A tryptophan near the end of the target's chain, paired with another in an acidic tail, is the most distinctive residue of this site. The target is a single-stranded DNA-binding protein from Lactobacillus, and the binder is a 79-residue minibinder with three helices.

Target sequence: MVNKVTLTGFLASDPEKMFKDGCWSYTRMAVRCDEVIAECITTNLRVSDLLRTIQRGDPITIKGSLTNDYRVQVNWVTSPKFKYRRVPDNVQDIDDVWWD

Starting binder: DNPNSGGIRTIKRYLRKIKKEIAKKKIKSRKGRRLVRRIKRLYRRIKRLYYNGKLTARQFRRFLRRLKRYLRKLRRIKN

The predicted pose of the binder on its target:
């Protein structure tokens, strides 16, 4: 069986971190593609980190799957705006934390 | 700056604190060296999952709790 969603469009909302018991649980955003607005979430830390660098109105491509509540669970993201907006430098810094 | 904010920066912060404690304590005991090895294995697992795009929010919460626990254990070791 196949459950794959790919959307190219624009952020219809700023990405927003959601918390449970004071700790990050998922990040949500809306993506507009043509006449459709898809409600999206991600529980992937790297996707969430990348989303922090873009905002409502920015172009975006996402890949994921539909959930039972008809949201898109996003596991991959790209944007031409990553090139023009600062990606969090510490995404690259984890390699430099430890010896070896 | 919420330490539970859900960024790799949070994990990096705790790993840096752990690295400092290990250097400060000059750990030589068998038990202490086992703890250091466990921490290094966790670090490598976090790194692998993150760069492969597979580190989930559930894993983030679990690993963060483990890093906090390890830091407490390290701080209890006498120099």
């Amino acid at each position: 069986m196949v459950n794959k969603v790919t959307l190219t469009g624009f952020l219809a909302s700023d990405p927003e971190k959601m918390f449970k018991d004071g700790c990050w649980s998922y990040t949500r955003m809306a993506v507009r593609c043509d006449e459709v607005i898809a409600e999206c979430i991600t529980t992937n830390l790297r996707v969430s980190d990348l989303l922090r660098t873009i905002q409502r109105g920015d172009p975006i491509t996402i890949k994921g799957s539909l959930t039972n509540d008809y949201r898109v669970q996003v596991n991959w993201v790209t944007s031409p705006k990553f090139k023009y907006r600062r990606v969090p430098d510490n995404v690259q810094d984890i390699d430099d934390v430890w010896w070896d | 700056d919420n330490p539970n904010s859900g960024g790799i920066r949070t994990i990096k912060r705790y790993l840096r604190k752990i690295k400092k404690e290990i250097a400060k304590k000059k750990i030589k005991s068998r038990k202490g060296r086992r703890l250091v090895r466990r921490i290094k294995r966790l670090y490598r697992r976090i790194k692998r999952l993150y760069y492969n795009g597979k580190l989930t929010a559930r894993q983030f919460r679990r690993f963060l709790r483990r890093l906090k626990r390890y830091l407490r254990k390290l701080r209890r070791i006498k120099n």

Every structure and outcome here is computed, and none is measured in an assay. Each round changes the template, meaning the best design so far, and is compared with it.

## Round 1

Binder R61, in helix 3, rests against target C23. Is R61->L worse at binding than the template?

Prediction: Yes, far worse. The variant has no reliable pose, so its contacts are unknown. This spot may need arginine's reach or charge.

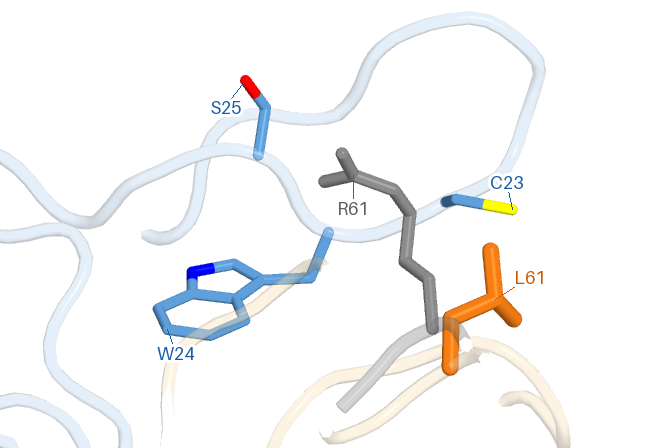
R61->L beside target C23, W24 and S25, with the old side chain gray, the new one orange and the target's residues blue. The close-ups each come from a single predicted structure, whose polar contacts are dashed; some don't hold up in repeat predictions, and the text doesn't count them.

## Round 2

Binder L55, in the loop before helix 3, touches target L45 and shares a backbone hydrogen bond with it. Is L55->E enhancing, neutral or detrimental for affinity?

Prediction: Strongly detrimental. No dependable pose emerges. A carboxylate is probably a poor partner for the greasy target leucine.

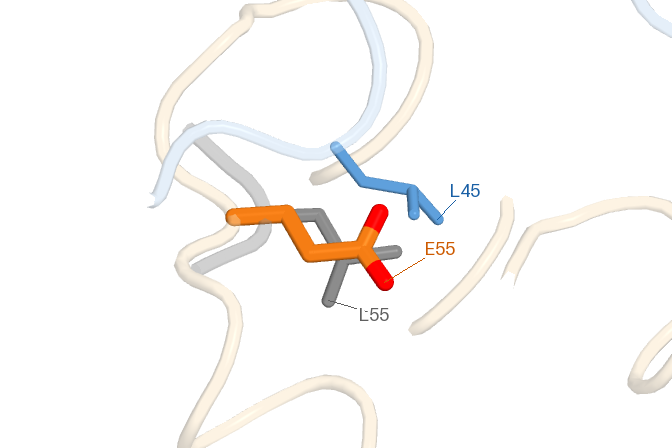
L55->E, laid onto the earlier pose, beside target L45.

## Round 3

Binder G6, in the opening loop, grazes target K17, W24, L45 and D49. Does G6->Q raise, lower or preserve binding?

Prediction: It lowers binding. The pose becomes uncertain. There may be no room for a side chain, or the loop may need glycine's flexibility.

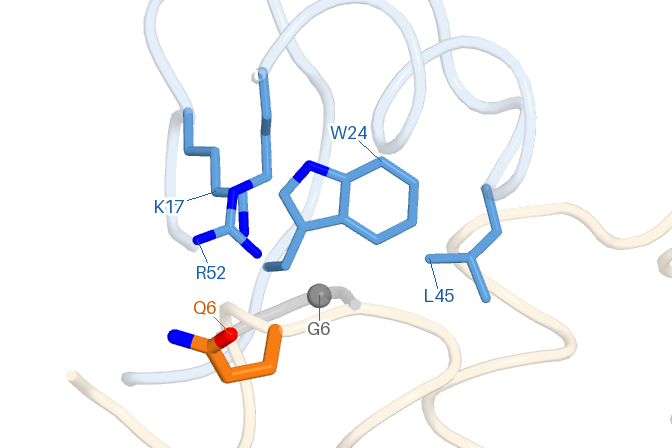
G6->Q, laid onto the earlier pose, near target K17, W24, L45 and R52.

## Round 4

Binder Y43, in helix 2, lies against target W98. If built, would Y43->S beat the template?

Prediction: Most likely, yes. The pose shifts, and serine hydrogen-bonds to target W99 and the V97 backbone. Binder K19 gains a salt bridge to target D100, though some contacts elsewhere disappear. Removing the ring plausibly lets the tail settle closer. This change is carried forward.

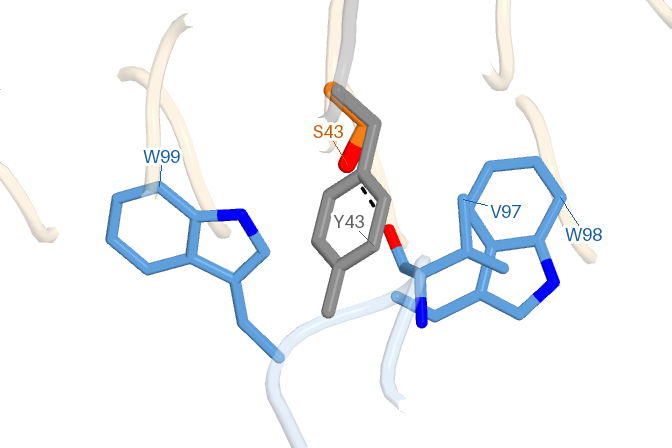
Y43->S near target V97, W98 and W99, with the old binder laid onto the new pose.

## Round 5

In the updated template, binder G6 still brushes target K17, W24, L45 and D49. How does G6->Q stack up here?

Prediction: Far behind. Again there is no trustworthy pose. Two losses on different templates suggest that the loop itself disfavors glutamine here.

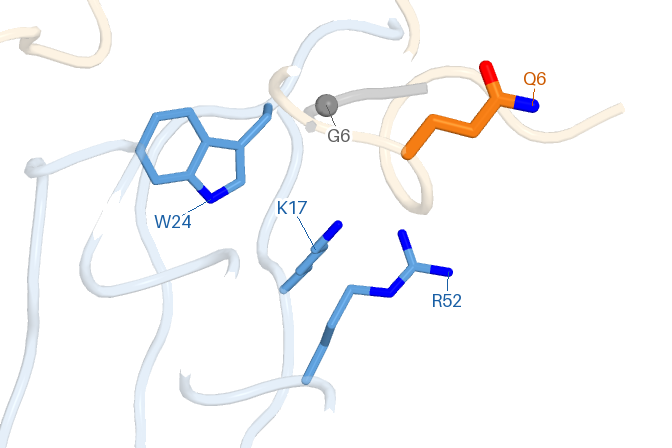
G6->Q, laid onto the earlier pose, near target K17, W24 and R52.

## Round 6

Binder L15, in helix 1, contacts target W98. Does L15->I bind worse than the template?

Prediction: No, it binds better. Isoleucine touches both target V97 and W98. The pose shifts, and binder I8 and K12 trade target W99 for W98. Branching nearer the backbone may fit this hydrophobic pair better. The template now includes I15.

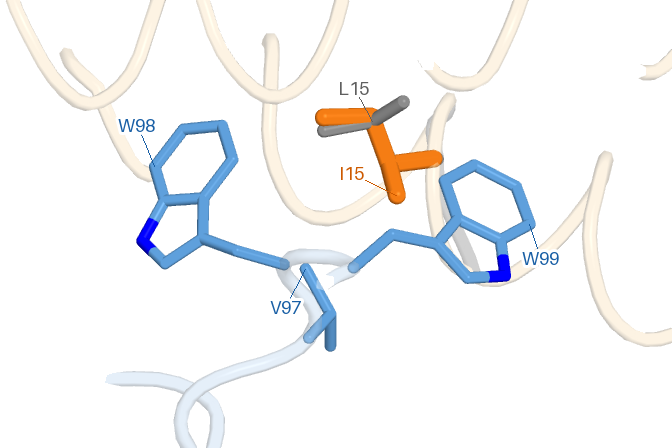
L15->I near target V97, W98 and W99, with the old binder laid onto the new pose.

## Round 7

Binder I8, in helix 1, touches target L45 and W98, and its backbone hydrogen-bonds to D49. Is I8->L enhancing, neutral or detrimental?

Prediction: Neutral. Leucine loses L45 but keeps the other two contacts. Either hydrophobic shape seems adequate, and I8 stays.

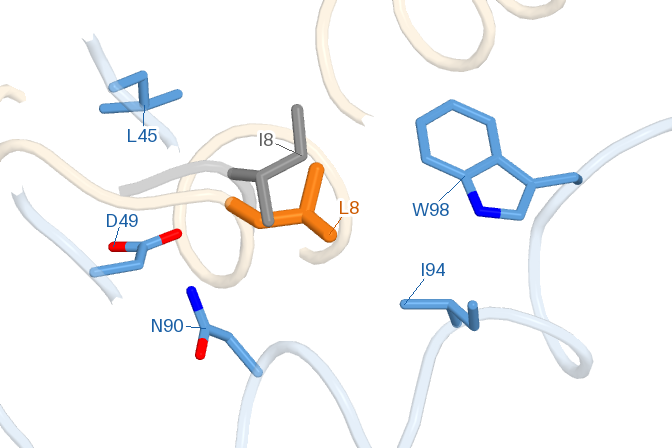
I8->L among target L45, D49, N90, I94 and W98.

## Round 8

Binder K12, in helix 1, lies along target I94, V97 and W98. Does K12->I raise, lower or preserve binding?

Prediction: It lowers binding. Isoleucine touches the same residues, so the contacts leave the drop unexplained. Lysine may offer a flexible hydrocarbon stem plus a charge suited to the acidic tail.

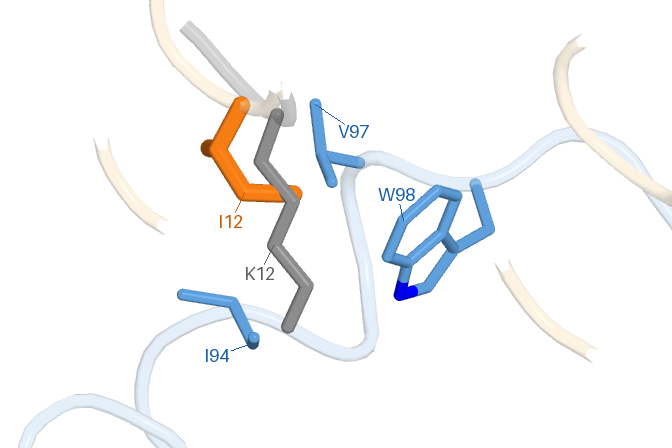
K12->I against target I94, V97 and W98.

## Round 9

Binder I15 sits against target V97 and W98. Would I15->K outperform the template?

Prediction: Probably not; it falls far short. Lysine touches W98 and W99 but loses V97, while binder K19, I22 and K40 all lose target W99. A charge in this hydrophobic cluster likely displaces the tail.

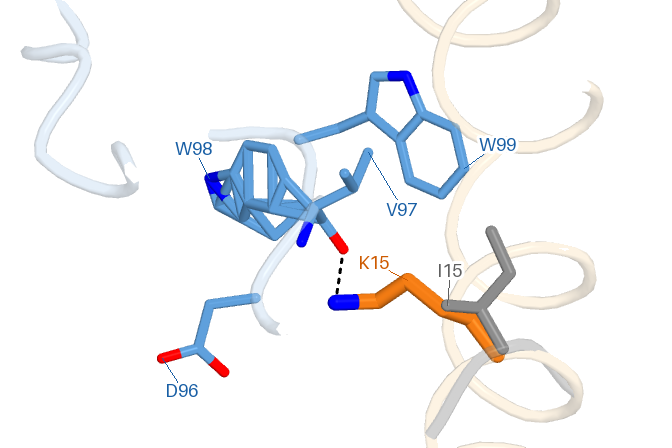
I15->K near target D96, V97, W98 and W99, with the old binder laid onto the new pose.

## Round 10

Binder R16, in helix 1, only skims target V97. How does R16->E compare on binding?

Prediction: Roughly level. Glutamate makes no lasting target contact. The position seems too peripheral for charge reversal to matter, and R16 remains.

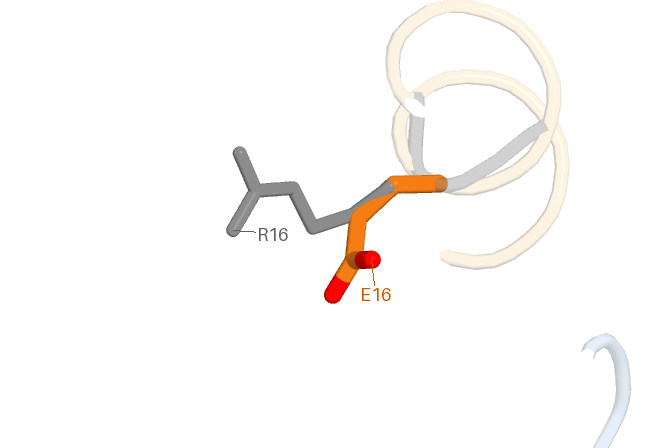
R16->E, with the old binder laid onto the new pose and no target residue close enough to draw.

## Round 11

Binder K40, in helix 2, leans on target W99. Is K40->V a weaker binder than the template?

Prediction: No, it is equivalent. Valine also meets W99, suggesting that hydrocarbon contact suffices without the charge. The template keeps K40.

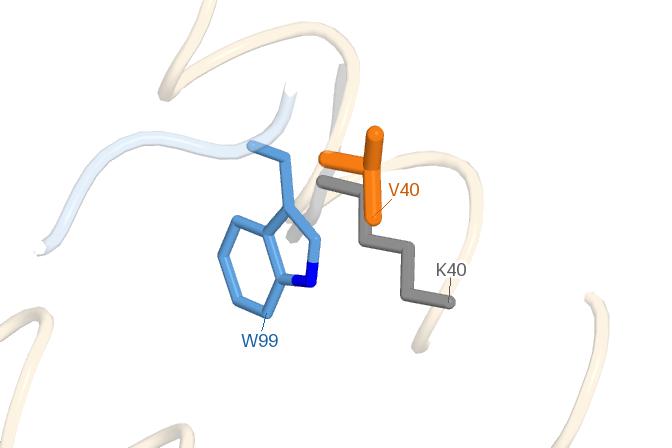
K40->V beside target W99.

## Round 12

Binder R9, in helix 1, forms a salt bridge with target D93 but lies near the like-charged target R52. Binder K19, further along, touches target W99 and hydrogen-bonds to the V97 backbone, while binder L55 pairs with target L45. Is R9->I/K19->R/L55->M enhancing, neutral or detrimental?

Prediction: Detrimental. I9 has no steady partner, R19 adds a hydrogen bond to the target D96 backbone, and M55 retains L45. Binder Y51 loses target W98, and binder A57 loses packing against target T43. No single change can be blamed.

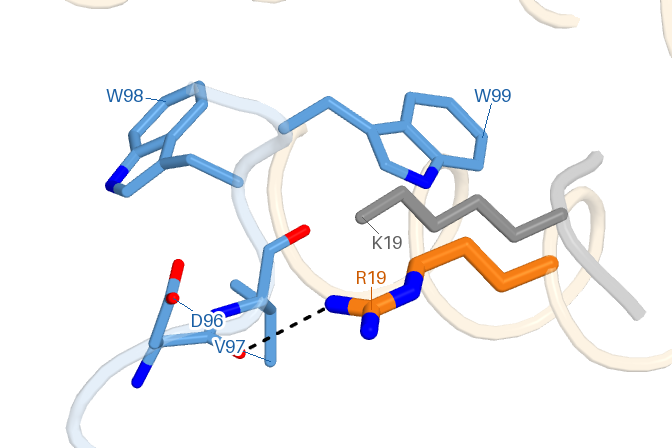
K19->R near target D96, V97, W98 and W99.

## Round 13

Binder R9 still sits between attraction to target D93 and repulsion from target R52. Does R9->E raise, lower or preserve binding?

Prediction: It raises binding. Glutamate has no persistent target contact, so relief from the repulsion may outweigh the lost salt bridge. The previous round's isoleucine also removes that repulsion, but its companion changes could mask a benefit. E9 joins the template.

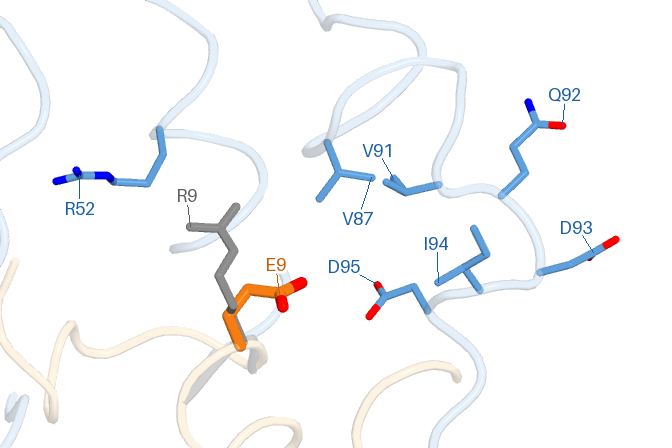
R9->E near target R52, Q92, D93 and D95.

## Round 14

Binder loop residues S5 and G53 make backbone hydrogen bonds to target K17 and N44, respectively. Binder R58, in helix 3, has no regular partner. Would S5->N/G53->Y/R58->K beat the template?

Prediction: Most likely, yes. N5 and K58 make no steady contacts. Y53 keeps the N44 bond and nestles against target R46, V47, L50 and W76. Covering this largely hydrophobic patch is a plausible cause, although no variant isolates it. All three changes are carried forward.

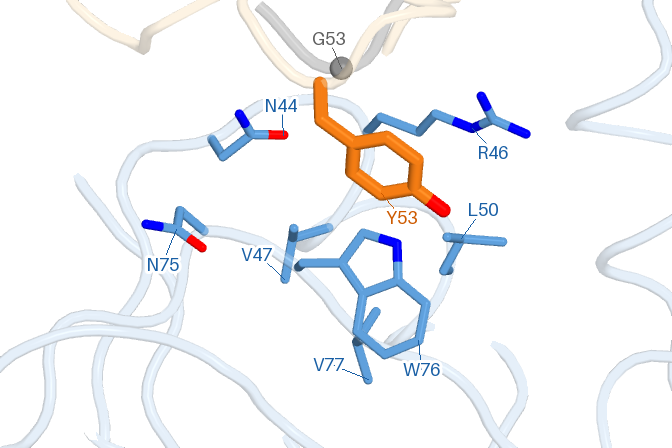
G53->Y among target N44, R46, V47, L50 and W76.

## Round 15

Binder K47, in helix 2, rests on target W98. Where does K47->R stand against the template?

Prediction: About level. Arginine has no consistent contact, and binder I11 also loses target W98. These contacts appear to contribute little, and K47 stays.

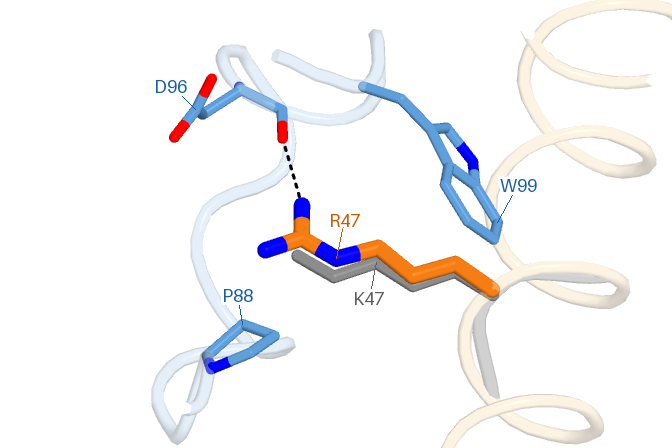
K47->R near target P88, D96 and W99, with the old binder laid onto the new pose.

## Round 16

Binder L55 still meets target L45 through both packing and a backbone hydrogen bond. Does L55->Y bind worse than the template?

Prediction: Yes, much worse. Tyrosine keeps both interactions, so they do not explain the loss, though binder I11 loses target W98. With glutamate also losing here, the position may require leucine's compact, nonpolar shape.

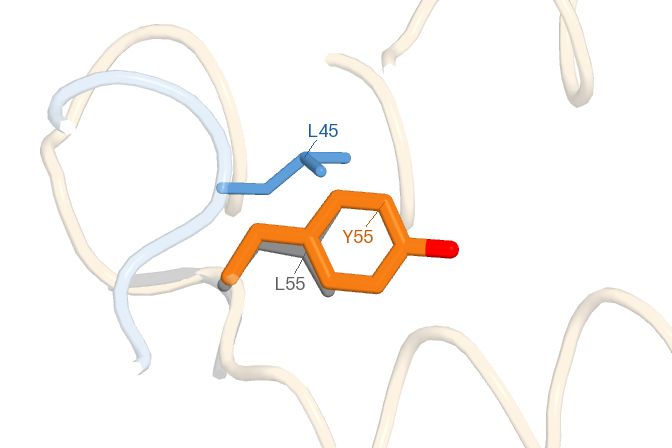
L55->Y beside target L45.

## Round 17

Binder Y53 covers target R46, V47, L50 and W76 and makes a backbone hydrogen bond to N44. Is Y53->F enhancing, neutral or detrimental?

Prediction: Neutral. Phenylalanine retains all these contacts, so the hydroxyl appears dispensable. The template keeps tyrosine.

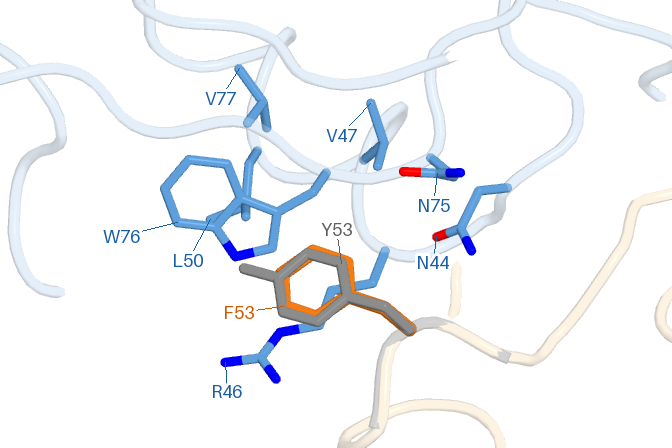
Y53->F among target N44, R46, V47, L50 and W76.

## Round 18

Binder K19 touches target V97 and W99, hydrogen-bonding to the V97 backbone, and binder K47 touches target W98. Binder Y50, in helix 2, lies on target L45, R46 and D49 and hydrogen-bonds to D49. Does K19->Y/K47->R/Y50->E raise, lower or preserve binding?

Prediction: It lowers binding sharply. Y19 keeps only W99, R47 touches W98, and binder K12 and I15 lose target V97. E50 gains a salt bridge to R46 but loses L45 and brings its charge close to D49. Since K47->R alone is neutral, the other two changes are the likelier causes, separately or together.

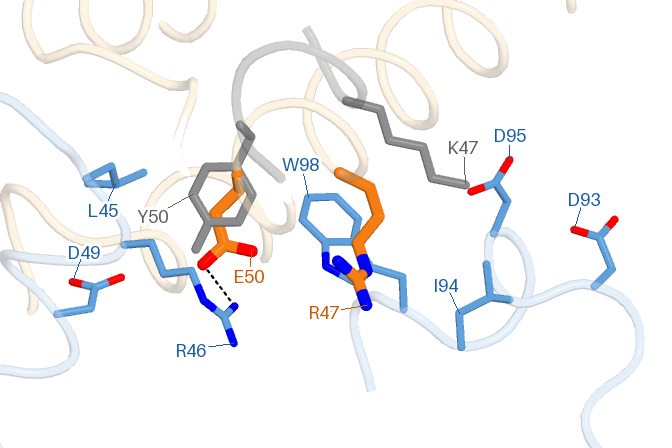
Y50->E and K47->R near target L45, R46, D49 and W98.

## Round 19

Binder I22, in helix 1, touches target W99. If built, would I22->L beat the template?

Prediction: Probably not; they are about even. Leucine also reaches W99, which seems to accept either shape here. I22 is retained.

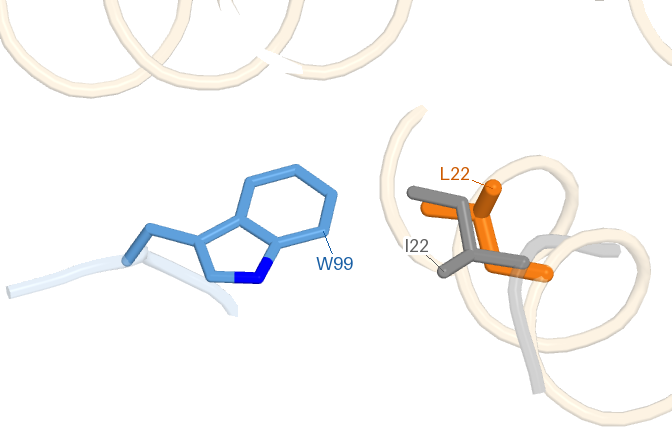
I22->L beside target W99.

## The resulting design

The best design comes from round 14 and carries S5->N/R9->E/L15->I/Y43->S/G53->Y/R58->K. Its modelled interface is confident, and it is predicted to bind far better than the starting binder.

Final binder: DNPNNGGIETIKRYIRKIKKEIAKKKIKSRKGRRLVRRIKRLSRRIKRLYYNYKLTAKQFRRFLRRLKRYLRKLRRIKN

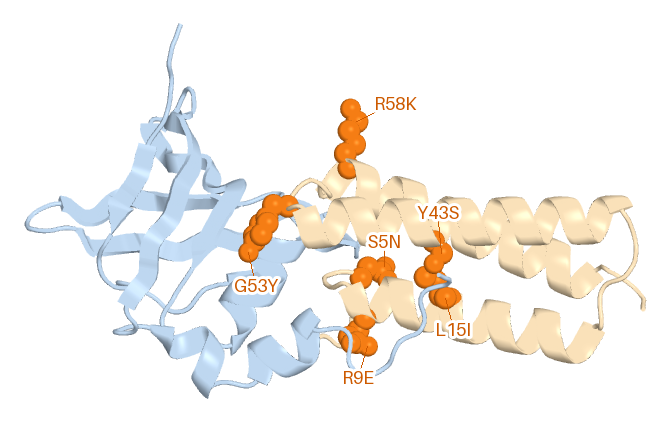
The whole final complex, with the target pale blue, the binder pale orange and the side chains that differ from the start as orange spheres.

## What this target wants

The predictions favor a largely hydrophobic cradle for the target's V97, W98 and W99. In the binder, that means isoleucine at 15, small serine rather than tyrosine at 43, and lysine rather than isoleucine at 12. Binder K19 also hydrogen-bonds to the tail's backbone, while positions 8, 22 and 40 tolerate the aliphatic replacements tried.

Along the target's T43 to L50, the favored binder has leucine at 55, backbone hydrogen bonds from 53, 55 and 57, and Y50 bonded to target D49. Either tyrosine or phenylalanine suits 53. Support for Y50, K19 and the ring at 53 rests on modelled contacts and combined changes. Elsewhere, the predictions favor glycine at 6, arginine at 61 beside target C23, and glutamate over arginine at 9 near target R52.

They argue against lysine at 15, glutamate or tyrosine at 55, glutamine at 6 and leucine at 61.